Tuning a minibinder against MntR

The target is the bacterial transcriptional regulator MntR.

Target sequence: MRVEPPGKPSKADLSAEGEALSASLEDYLEAILQLERTSRVARVSEIAEYLSVSRPSVTGALKNLAGRGLVSHAPYGHVILTAEGNGIALEVERRHLAIRDFLTGVLAIPVEKAEVTACRLEHVLDPDVLAHFVSYAERVQGRTRGAGRGLEEEA

Starting minibinder sequence: DLEALFESDSAEAFATLINELIDRAQQPGERAATEELARRILRKAGRRAREEKTEQARGRFQFLRYLYEQLFEQ

Modelled complex:
Amino acid sequence: MRVEPPGKPSKADLSAEGEALSASLEDYLEAILQLERTSRVARVSEIAEYLSVSRPSVTGALKNLAGRGLVSHAPYGHVILTAEGNGIALEVERRHLAIRDFLTGVLAIPVEKAEVTACRLEHVLDPDVLAHFVSYAERVQGRTRGAGRGLEEEA
Amino acid sequence: DLEALFESDSAEAFATLINELIDRAQQPGERAATEELARRILRKAGRRAREEKTEQARGRFQFLRYLYEQLFEQ
């Protein structure tokens, strides 16, 4: 399943040293995580296909992420998550699933529209607002139970 | 238009409403009108949440509140 395509990293993304990672760069980390889980190799072409973005955009994003210590190049042209990058990718995944599962489980929005909407929200909401919403969504999902299976399906 | 989507009380319409608010708020010529419309919808959602007391009604209200704050109070 595809998320909303991230754009080329902005100059603001490149100048935000270690404090804030743009939603576009977060999408790349999650894409690499998902490719690794499906036994696919995370190369520029596979990442571009997964995110429906251009290869130059992927190359620029990977340079940024590598400069932040979040990805590294493995032998044979692969890109892999560092330990720090993997931790962030897992958090991005948890956040996305919490939002998506709230939209489907509480609001009854069809899953395809919920996926698109969740991705857009991650790009629109400030980190503080997003974190409060995610905490709320997870609490509600714990009570309703219907959304709690999403993490298992991802594995 | 957007109020009708909210009033229809369908999940599909609510998803459409969310995406329309995001799209229109990013258009400079539509922003002020969209904010006023979103404020009216938020008030209706709050009233509905207090009256219905369902998780869905509360969820819609809380979601719209977070979205409104992000789109118009920044």
């Amino acid at each position: 399943m595809r998320v909303e395509p991230p754009g080329k990293p902005s100059k603001a993304d490149l100048s935000a040293e270690g404090e804030a990672l743009s939603a576009s760069l977060e999408d790349y980390l999650e894409a690499i995580l998902q490719l690794e889980r499906t036994s696919r190799v995370a190369r520029v072409s596979e990442i571009a296909e997964y995110l429906s973005v251009s290869r130059p955009s992927v190359t620029g994003a990977l340079k940024n992420l590598a400069g932040r210590g979040l990805v590294s190049h493995a032998p044979y042209g692969h890109v892999i998550l560092t330990a720090e990058g993997n931790g962030i990718a897992l958090e991005v995944e948890r956040r996305h699933l919490a939002i998506r599962d709230f939209l489907t489980g509480v609001l009854a929005i069809p899953v395809e529209k919920a996926e698109v909407t969740a991705c857009r929200l991650e790009h629109v909401l400030d980190p503080d607002v997003l974190a409060h919403f995610v905490s709320y969504a997870e609490r509600v999902q714990g009570r309703t139970r219907g959304a709690g299976r999403g993490l298992e399906e991802e594995a | 238009d957007l109020e009708a989507l909210f009033e229809s009380d369908s999940a599909e319409a609510f998803a459409t409403l969310i995406n329309e608010l995001i799209d229109r708020a990013q258009q400079p010529g539509e922003r002020a009108a969209t904010e006023e419309l979103a404020r009216r919808i938020l008030r209706k959602a709050g009233r509905r949440a207090r009256e219905e007391k369902t998780e869905q009604a509360r969820g819609r209200f809380q979601f719209l509140r977070y979205l409104y704050e992000q789109l118009f109070e920044q």

All structures and binding effects described here are computed predictions, and none has been tested by experiment.

The first mutant is R60F, in the binder's fourth helix, where Arg60 rests against the target's Leu107. It is predicted to bind more weakly, so the starting design remains the parent, the best design so far and the basis of the next mutant. The modeled placement is too uncertain to assign contacts to Phe60. A rigid ring may fit beside Leu107 less easily than a flexible chain.

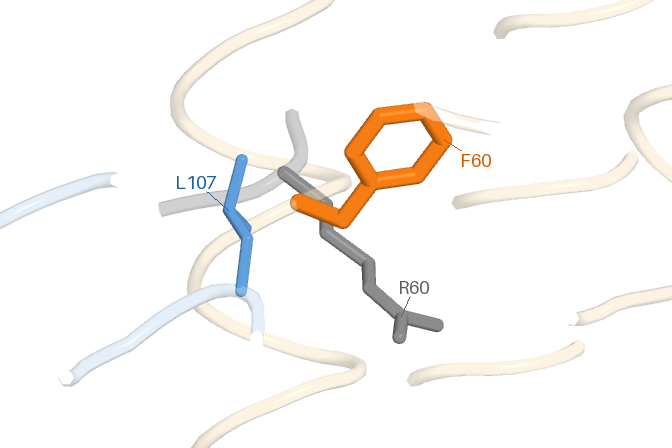
R60F beside target Leu107, with the old side chain in gray, the new one in orange and the target in blue. Throughout, dashed lines are the polar contacts of just the one model drawn; the discussion ignores those that don't recur across predictions.

Q62V replaces a glutamine on the same helix that lies against the target's Tyr136. The mutant ranks better and becomes the parent. Val62 keeps the same partner, so the likely gain is in the quality of the contact: a compact, nonpolar side chain may suit the tyrosine ring better than a flexible amide.

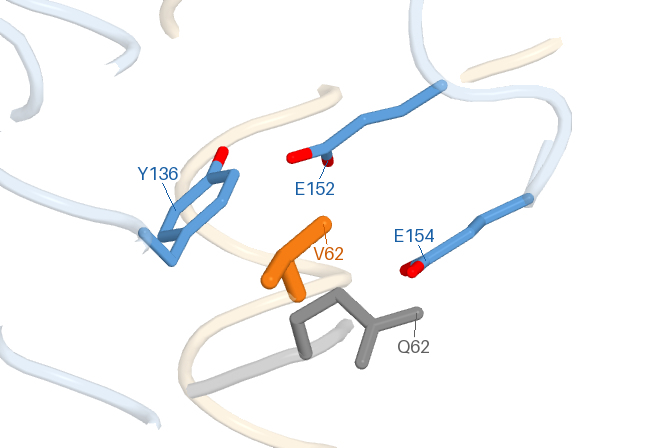
Q62V with target Tyr136, Glu152 and Glu154.

One turn along, the binder's Tyr66 contacts the target's His132 and Phe133. The replacement Y66L is predicted to weaken binding and is dropped. Leu66 keeps Phe133 but loses His132, and the binder's Phe63 also loses contact with target Phe102. The broad tyrosine ring probably spans a surface that leucine only partly covers.

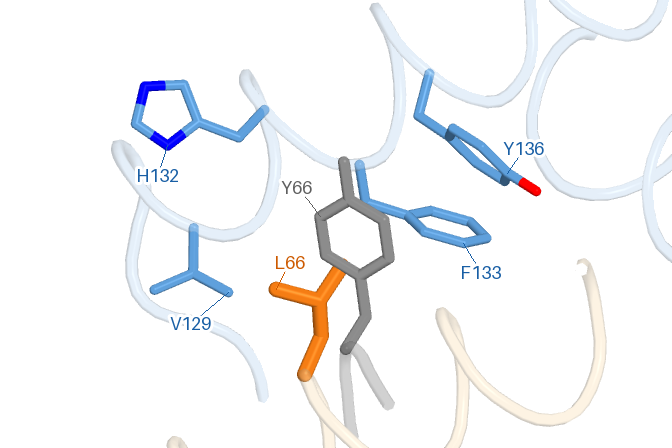
Y66L with target Val129, His132, Phe133 and Tyr136.

V62L adds one carbon to the binder's valine next to target Tyr136. This mutant ranks far worse, and Val62 stays. No reliable pose emerges, so contacts cannot explain the loss. Since both residues are hydrophobic, size or branching may be what matters.

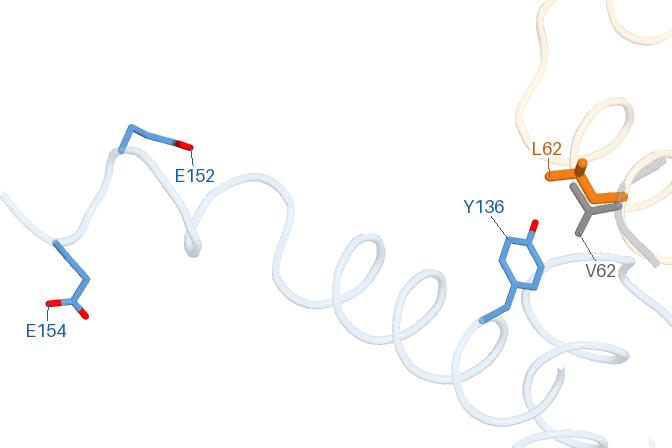
V62L with target Tyr136, Glu152 and Glu154.

V62N puts a small amide in place of that same valine against the target's Tyr136. The result is expected to be a much weaker binder, and the parent stands. Yet Asn62 both touches the tyrosine and hydrogen bonds to it, while the binder's Asn19 gains a contact with target Arg120. An added hydrogen bond need not be a net gain: here it may not repay the cost of taking an amide out of water, and asparagine is also a poor helix former.

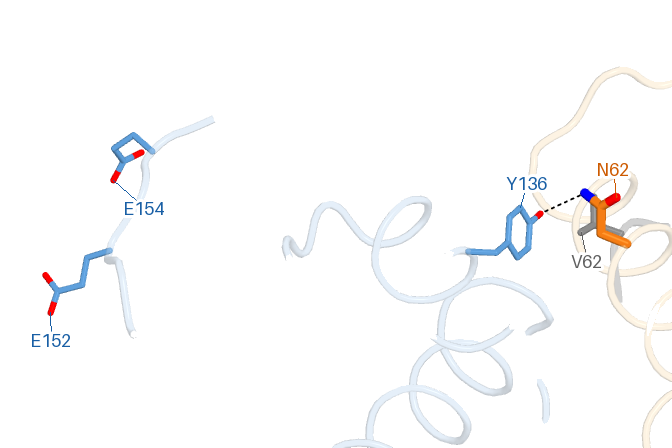
V62N with target Tyr136, Glu152 and Glu154.

In the binder's second helix, D23E lengthens an aspartate that forms a salt bridge with the target's Arg120. Binding is predicted to weaken sharply, so Asp23 is retained. Glu23 has the same charge but only grazes the arginine, and a new contact between binder Asn19 and Arg120 does not compensate. The salt bridge appears to depend on the shorter reach of aspartate.

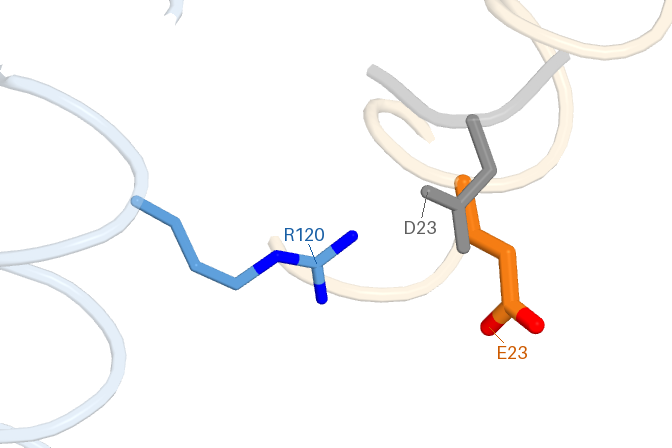
D23E with target Arg120.

F63R changes a fourth-helix residue that nestles among the target's Phe102, Leu103, Leu121 and Phe133. It ranks far below the parent and is discarded. The mutant cannot be placed on the target with confidence. A plausible cause is that arginine brings a charge into a hydrophobic pocket with nothing to balance it.

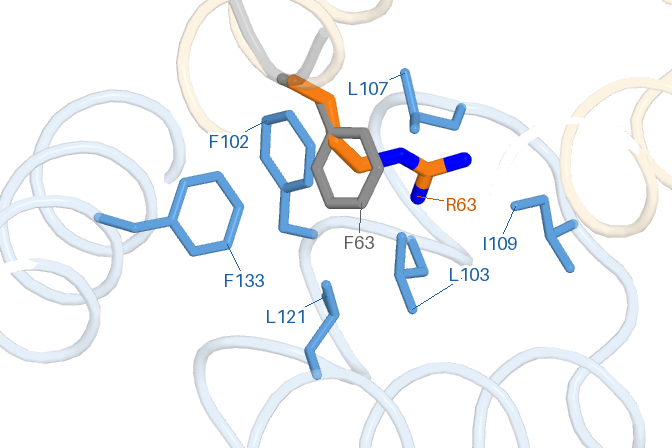
F63R, laid onto the parent's pose, with target Phe102, Leu103, Leu107, Ile109, Leu121 and Phe133.

The binder's Leu67 makes only glancing contact with target Leu121. With L67M, predicted binding is essentially unchanged, and leucine stays. Met67 does settle against Leu121, but the closer contact may be offset by the cost of holding a more flexible chain still.

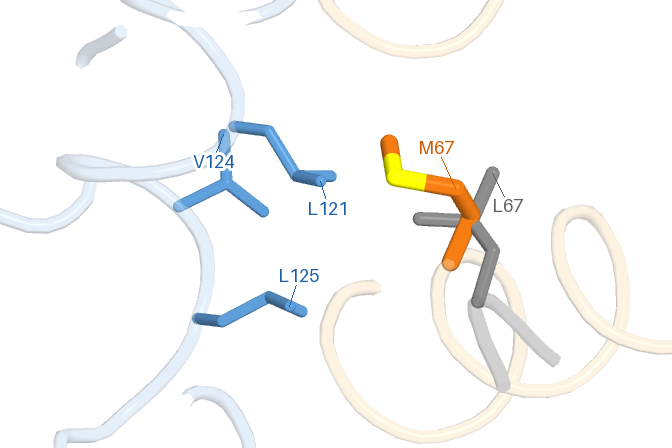
L67M with target Leu121, Val124 and Leu125.

Y66A exchanges the binder's tyrosine against target His132 and Phe133 for alanine. The mutant is predicted to bind far more weakly and is set aside. Ala66 reaches neither residue and merely brushes the target's Leu125 and Val129. Alongside the milder loss with leucine, this suggests that position 66 contributes by covering surface, with the penalty growing as the side chain shrinks.

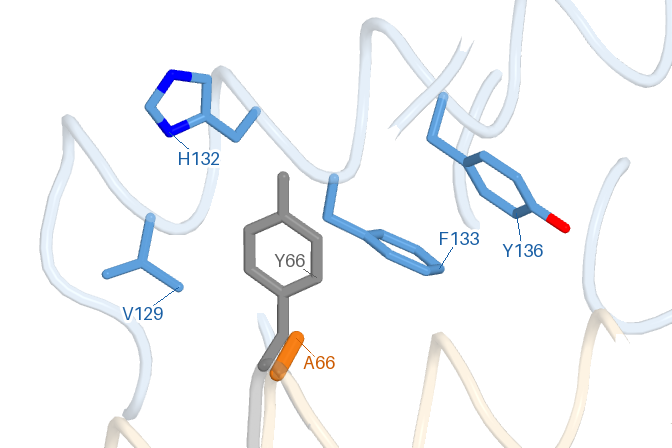
Y66A with target Val129, His132, Phe133 and Tyr136.

A15M enlarges a second-helix alanine that sits against the target's Ile109. It ranks worse, leaving the parent as it is. Met15 keeps Ile109 and adds target Thr117, but the binder's Phe63 loses its contact with target Phe102. The longer side chain may wedge the two proteins into a less favorable fit.

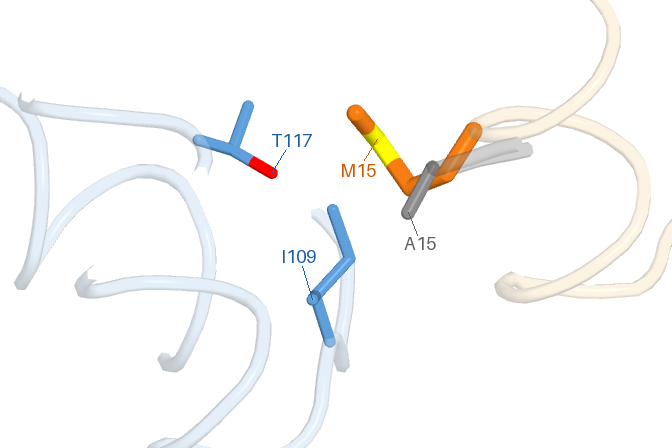
A15M with target Ile109 and Thr117.

E55P replaces a glutamate in the binder's fourth helix that forms a salt bridge with target Arg143. The ranking hardly moves, and Glu55 is kept. Pro55 gives up the bridge and has just a faint contact with target Val106. That ion pair probably contributes little, and proline may be tolerated because it falls near the start of the helix, where it disrupts backbone hydrogen bonding least.

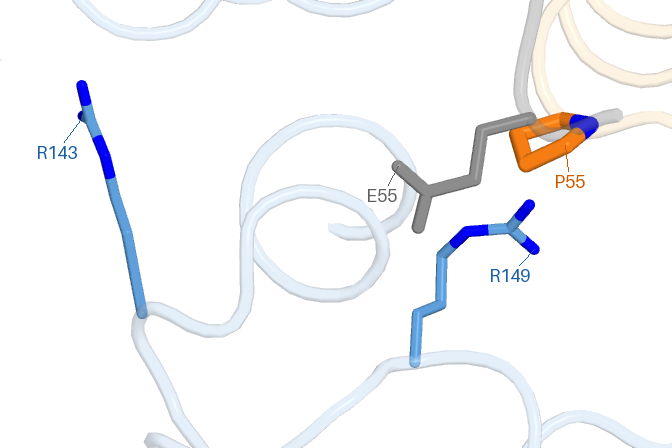
E55P with target Arg143 and Arg149.

The binder's Asn19 hydrogen bonds to target Arg120, and N19E turns it into a longer, acidic residue. This is predicted to weaken binding greatly, so Asn19 remains. The model gives no dependable arrangement from which to read new contacts. Although glutamate looks like a natural partner for arginine, it may be too long here, or may crowd negative charge next to the binder's own Asp23.

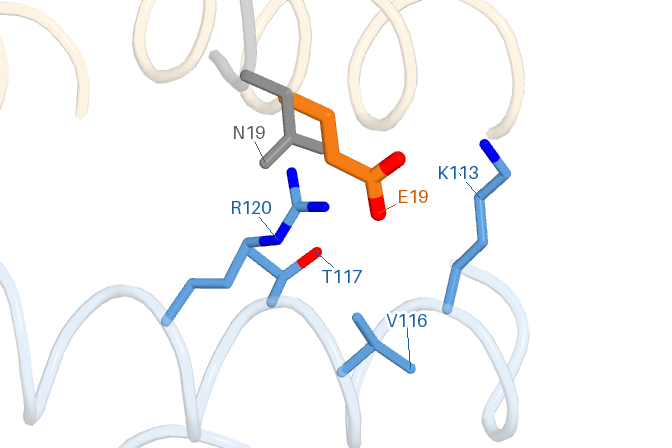
N19E with target Lys113, Val116, Thr117 and Arg120.

Q70M alters a binder glutamine that touches the target's Leu125, Asp126 and Val129 and hydrogen bonds to the backbone of Asp126. The mutant ranks about level with the parent and is not carried forward. Met70 holds on to Leu125 and Val129 but lets go of Asp126. Better nonpolar contact may roughly balance the missing hydrogen bond.

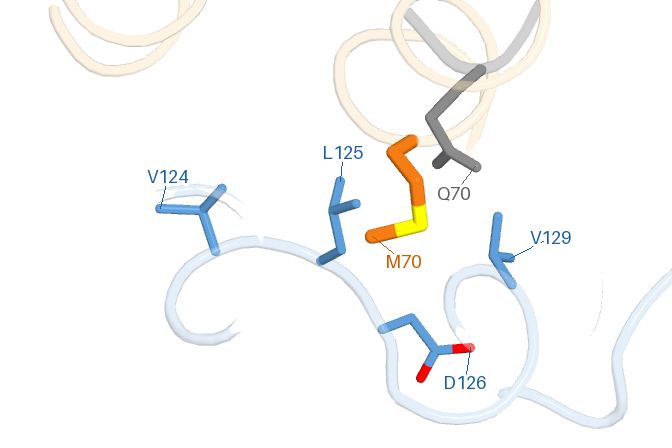
Q70M with target Val124, Leu125, Asp126 and Val129.

G59M adds a side chain where the binder's Gly59 only skims the target's Phe102, Val106, Leu107 and Tyr136. It is expected to be a weaker binder, and glycine stays. Met59 presses against Phe102, Val106 and Tyr136, and other contacts shift. The binder's Val62 loses Tyr136, and its Glu55 trades the salt bridge with target Arg143 for a hydrogen bond to Tyr136. Farther off, binder Ala11 moves from target Ile109 to Pro110, while binder Phe14 picks up Ile109. Filling this space seems to disturb the fit around it.

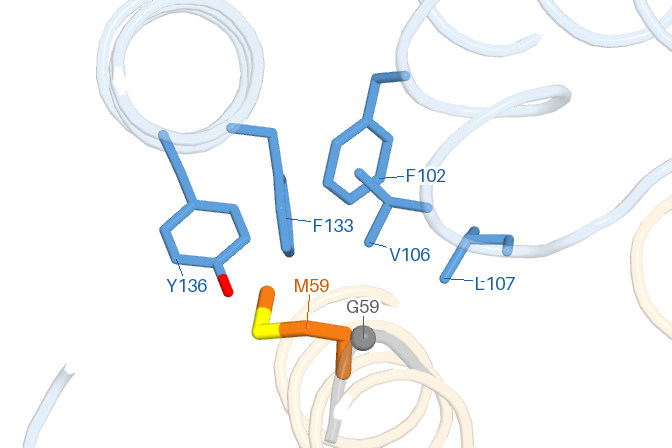
G59M with target Phe102, Val106, Leu107, Phe133 and Tyr136.

Q74K changes the binder's C-terminal residue, a loop glutamine that is just within reach of target Asp126. The replacement is predicted to strengthen binding, and Q62V/Q74K becomes the parent. Lys74 lies against Asp126 and forms salt bridges with both it and the target's Asp128. Matching this acidic patch with a positive charge is the likely benefit, even though binder Phe63 loses contact with target Phe102.

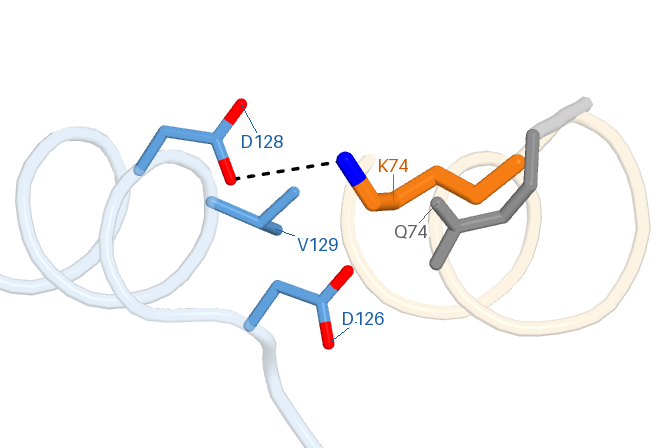
Q74K with target Asp126, Asp128 and Val129.

R60M returns to the binder arginine that leans on target Leu107. Predicted binding stays about the same, so Arg60 is retained. Met60 preserves the contact, while binder Glu55 gains one with target Val140 and binder Gln56 hydrogen bonds to the backbone of Leu107. Taken with the phenylalanine mutant, this suggests that a flexible, unbranched chain matters more at position 60 than charge does.

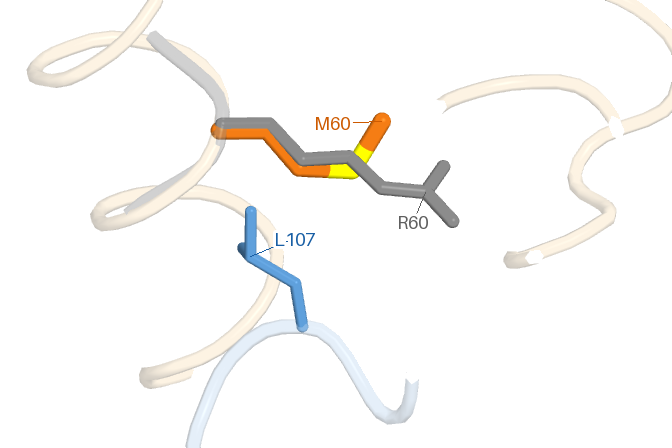
R60M with target Leu107.

F63L replaces the binder's phenylalanine, which in the current parent contacts target Leu121 and Phe133. The mutant is predicted to bind more tightly and takes over as the parent. Leu63 keeps both partners; elsewhere, binder Asn19 gains a hydrogen bond to target Thr117, and binder Gln56 comes to rest on target Leu107. Unlike arginine, leucine preserves the nonpolar character of the site, and its smaller size may let the neighboring parts of the binder seat better.

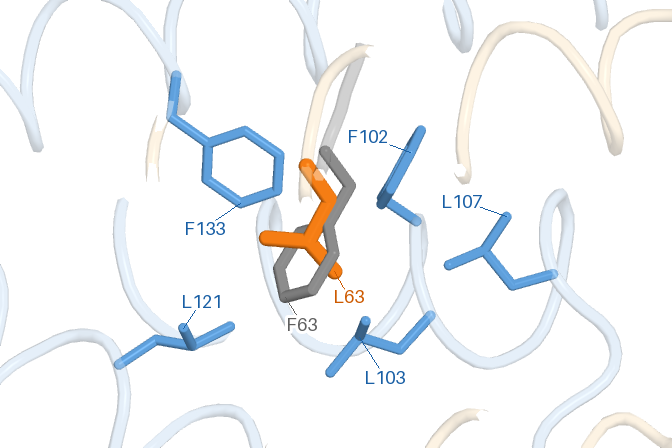
F63L with target Phe102, Leu103, Leu107, Leu121 and Phe133.

R58W swaps a binder arginine that has only marginal contact with target Tyr136. It ranks much like the parent and is not adopted. Trp58 reaches Ala155 at the very end of the target chain. That tail is probably mobile, so touching it may be worth little.

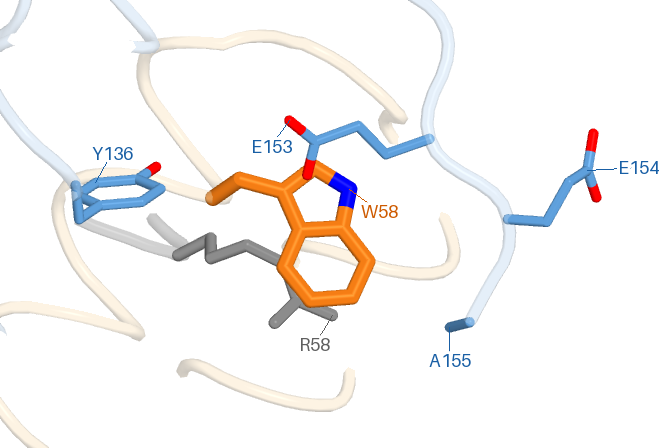
R58W with target Tyr136, Glu153, Glu154 and Ala155.

T16G removes a second-helix side chain that hydrogen bonds to the target's Lys113. No clear change in binding is predicted, and Thr16 stays. Gly16 makes no consistent contact with the target, which suggests that the hydrogen bond adds little, perhaps because water can satisfy the lysine equally well.

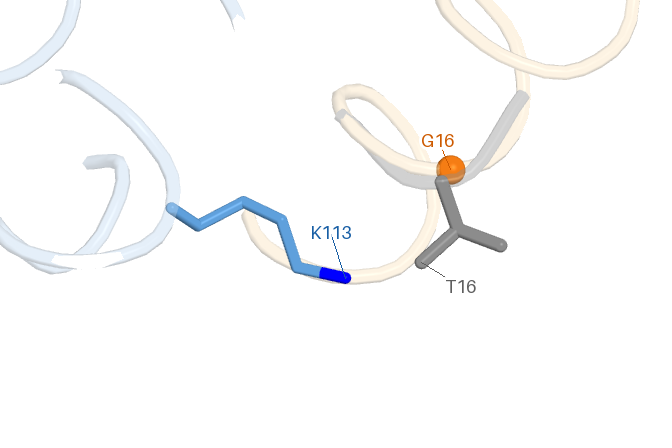
T16G with target Lys113.

The best design overall is Q62V/F63L/Q74K. It ranks far better than the starting design, and its interface is modeled with confidence.

Final sequence: DLEALFESDSAEAFATLINELIDRAQQPGERAATEELARRILRKAGRRAREEKTEQARGRFVLLRYLYEQLFEK

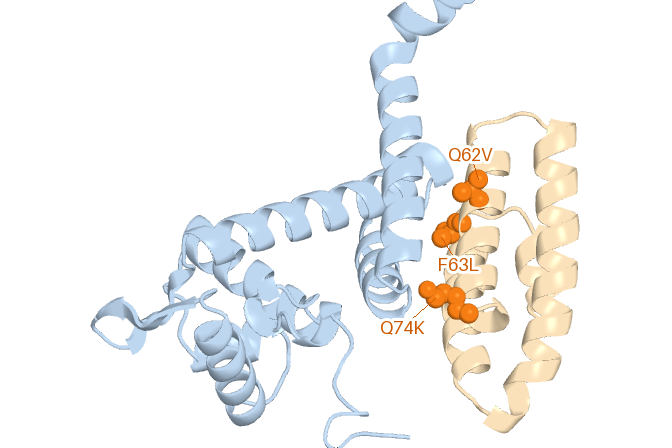
The final complex, with MntR in pale blue, the binder in pale orange and the Q62V/F63L/Q74K side chains as orange spheres.

The predictions favor a binder whose fourth helix meets MntR's hydrophobic surface with carefully sized side chains. Position 63 does best with leucine against target Leu121 and Phe133, and position 62 with compact valine against target Tyr136. Position 66 favors the large ring of tyrosine, spanning target His132 and Phe133.

Around that core, the favored polar contacts are specific. The binder's short Asn19 and Asp23 engage target Arg120, and a positive charge at position 74 pairs with target Asp126 and Asp128. Binder positions 16, 55, 58, 67 and 70 look more forgiving, though each is tested with just one replacement, and position 60 accepts either arginine or methionine.

The predictions argue against arginine at binder position 63, leucine or asparagine at 62, smaller side chains at 66, glutamate at 19 or 23, and phenylalanine at 60. Positions 15 and 59 appear best kept small: methionine at either touches more of the target yet ranks worse, so a new contact has to be judged by what it does to the fit of the whole interface.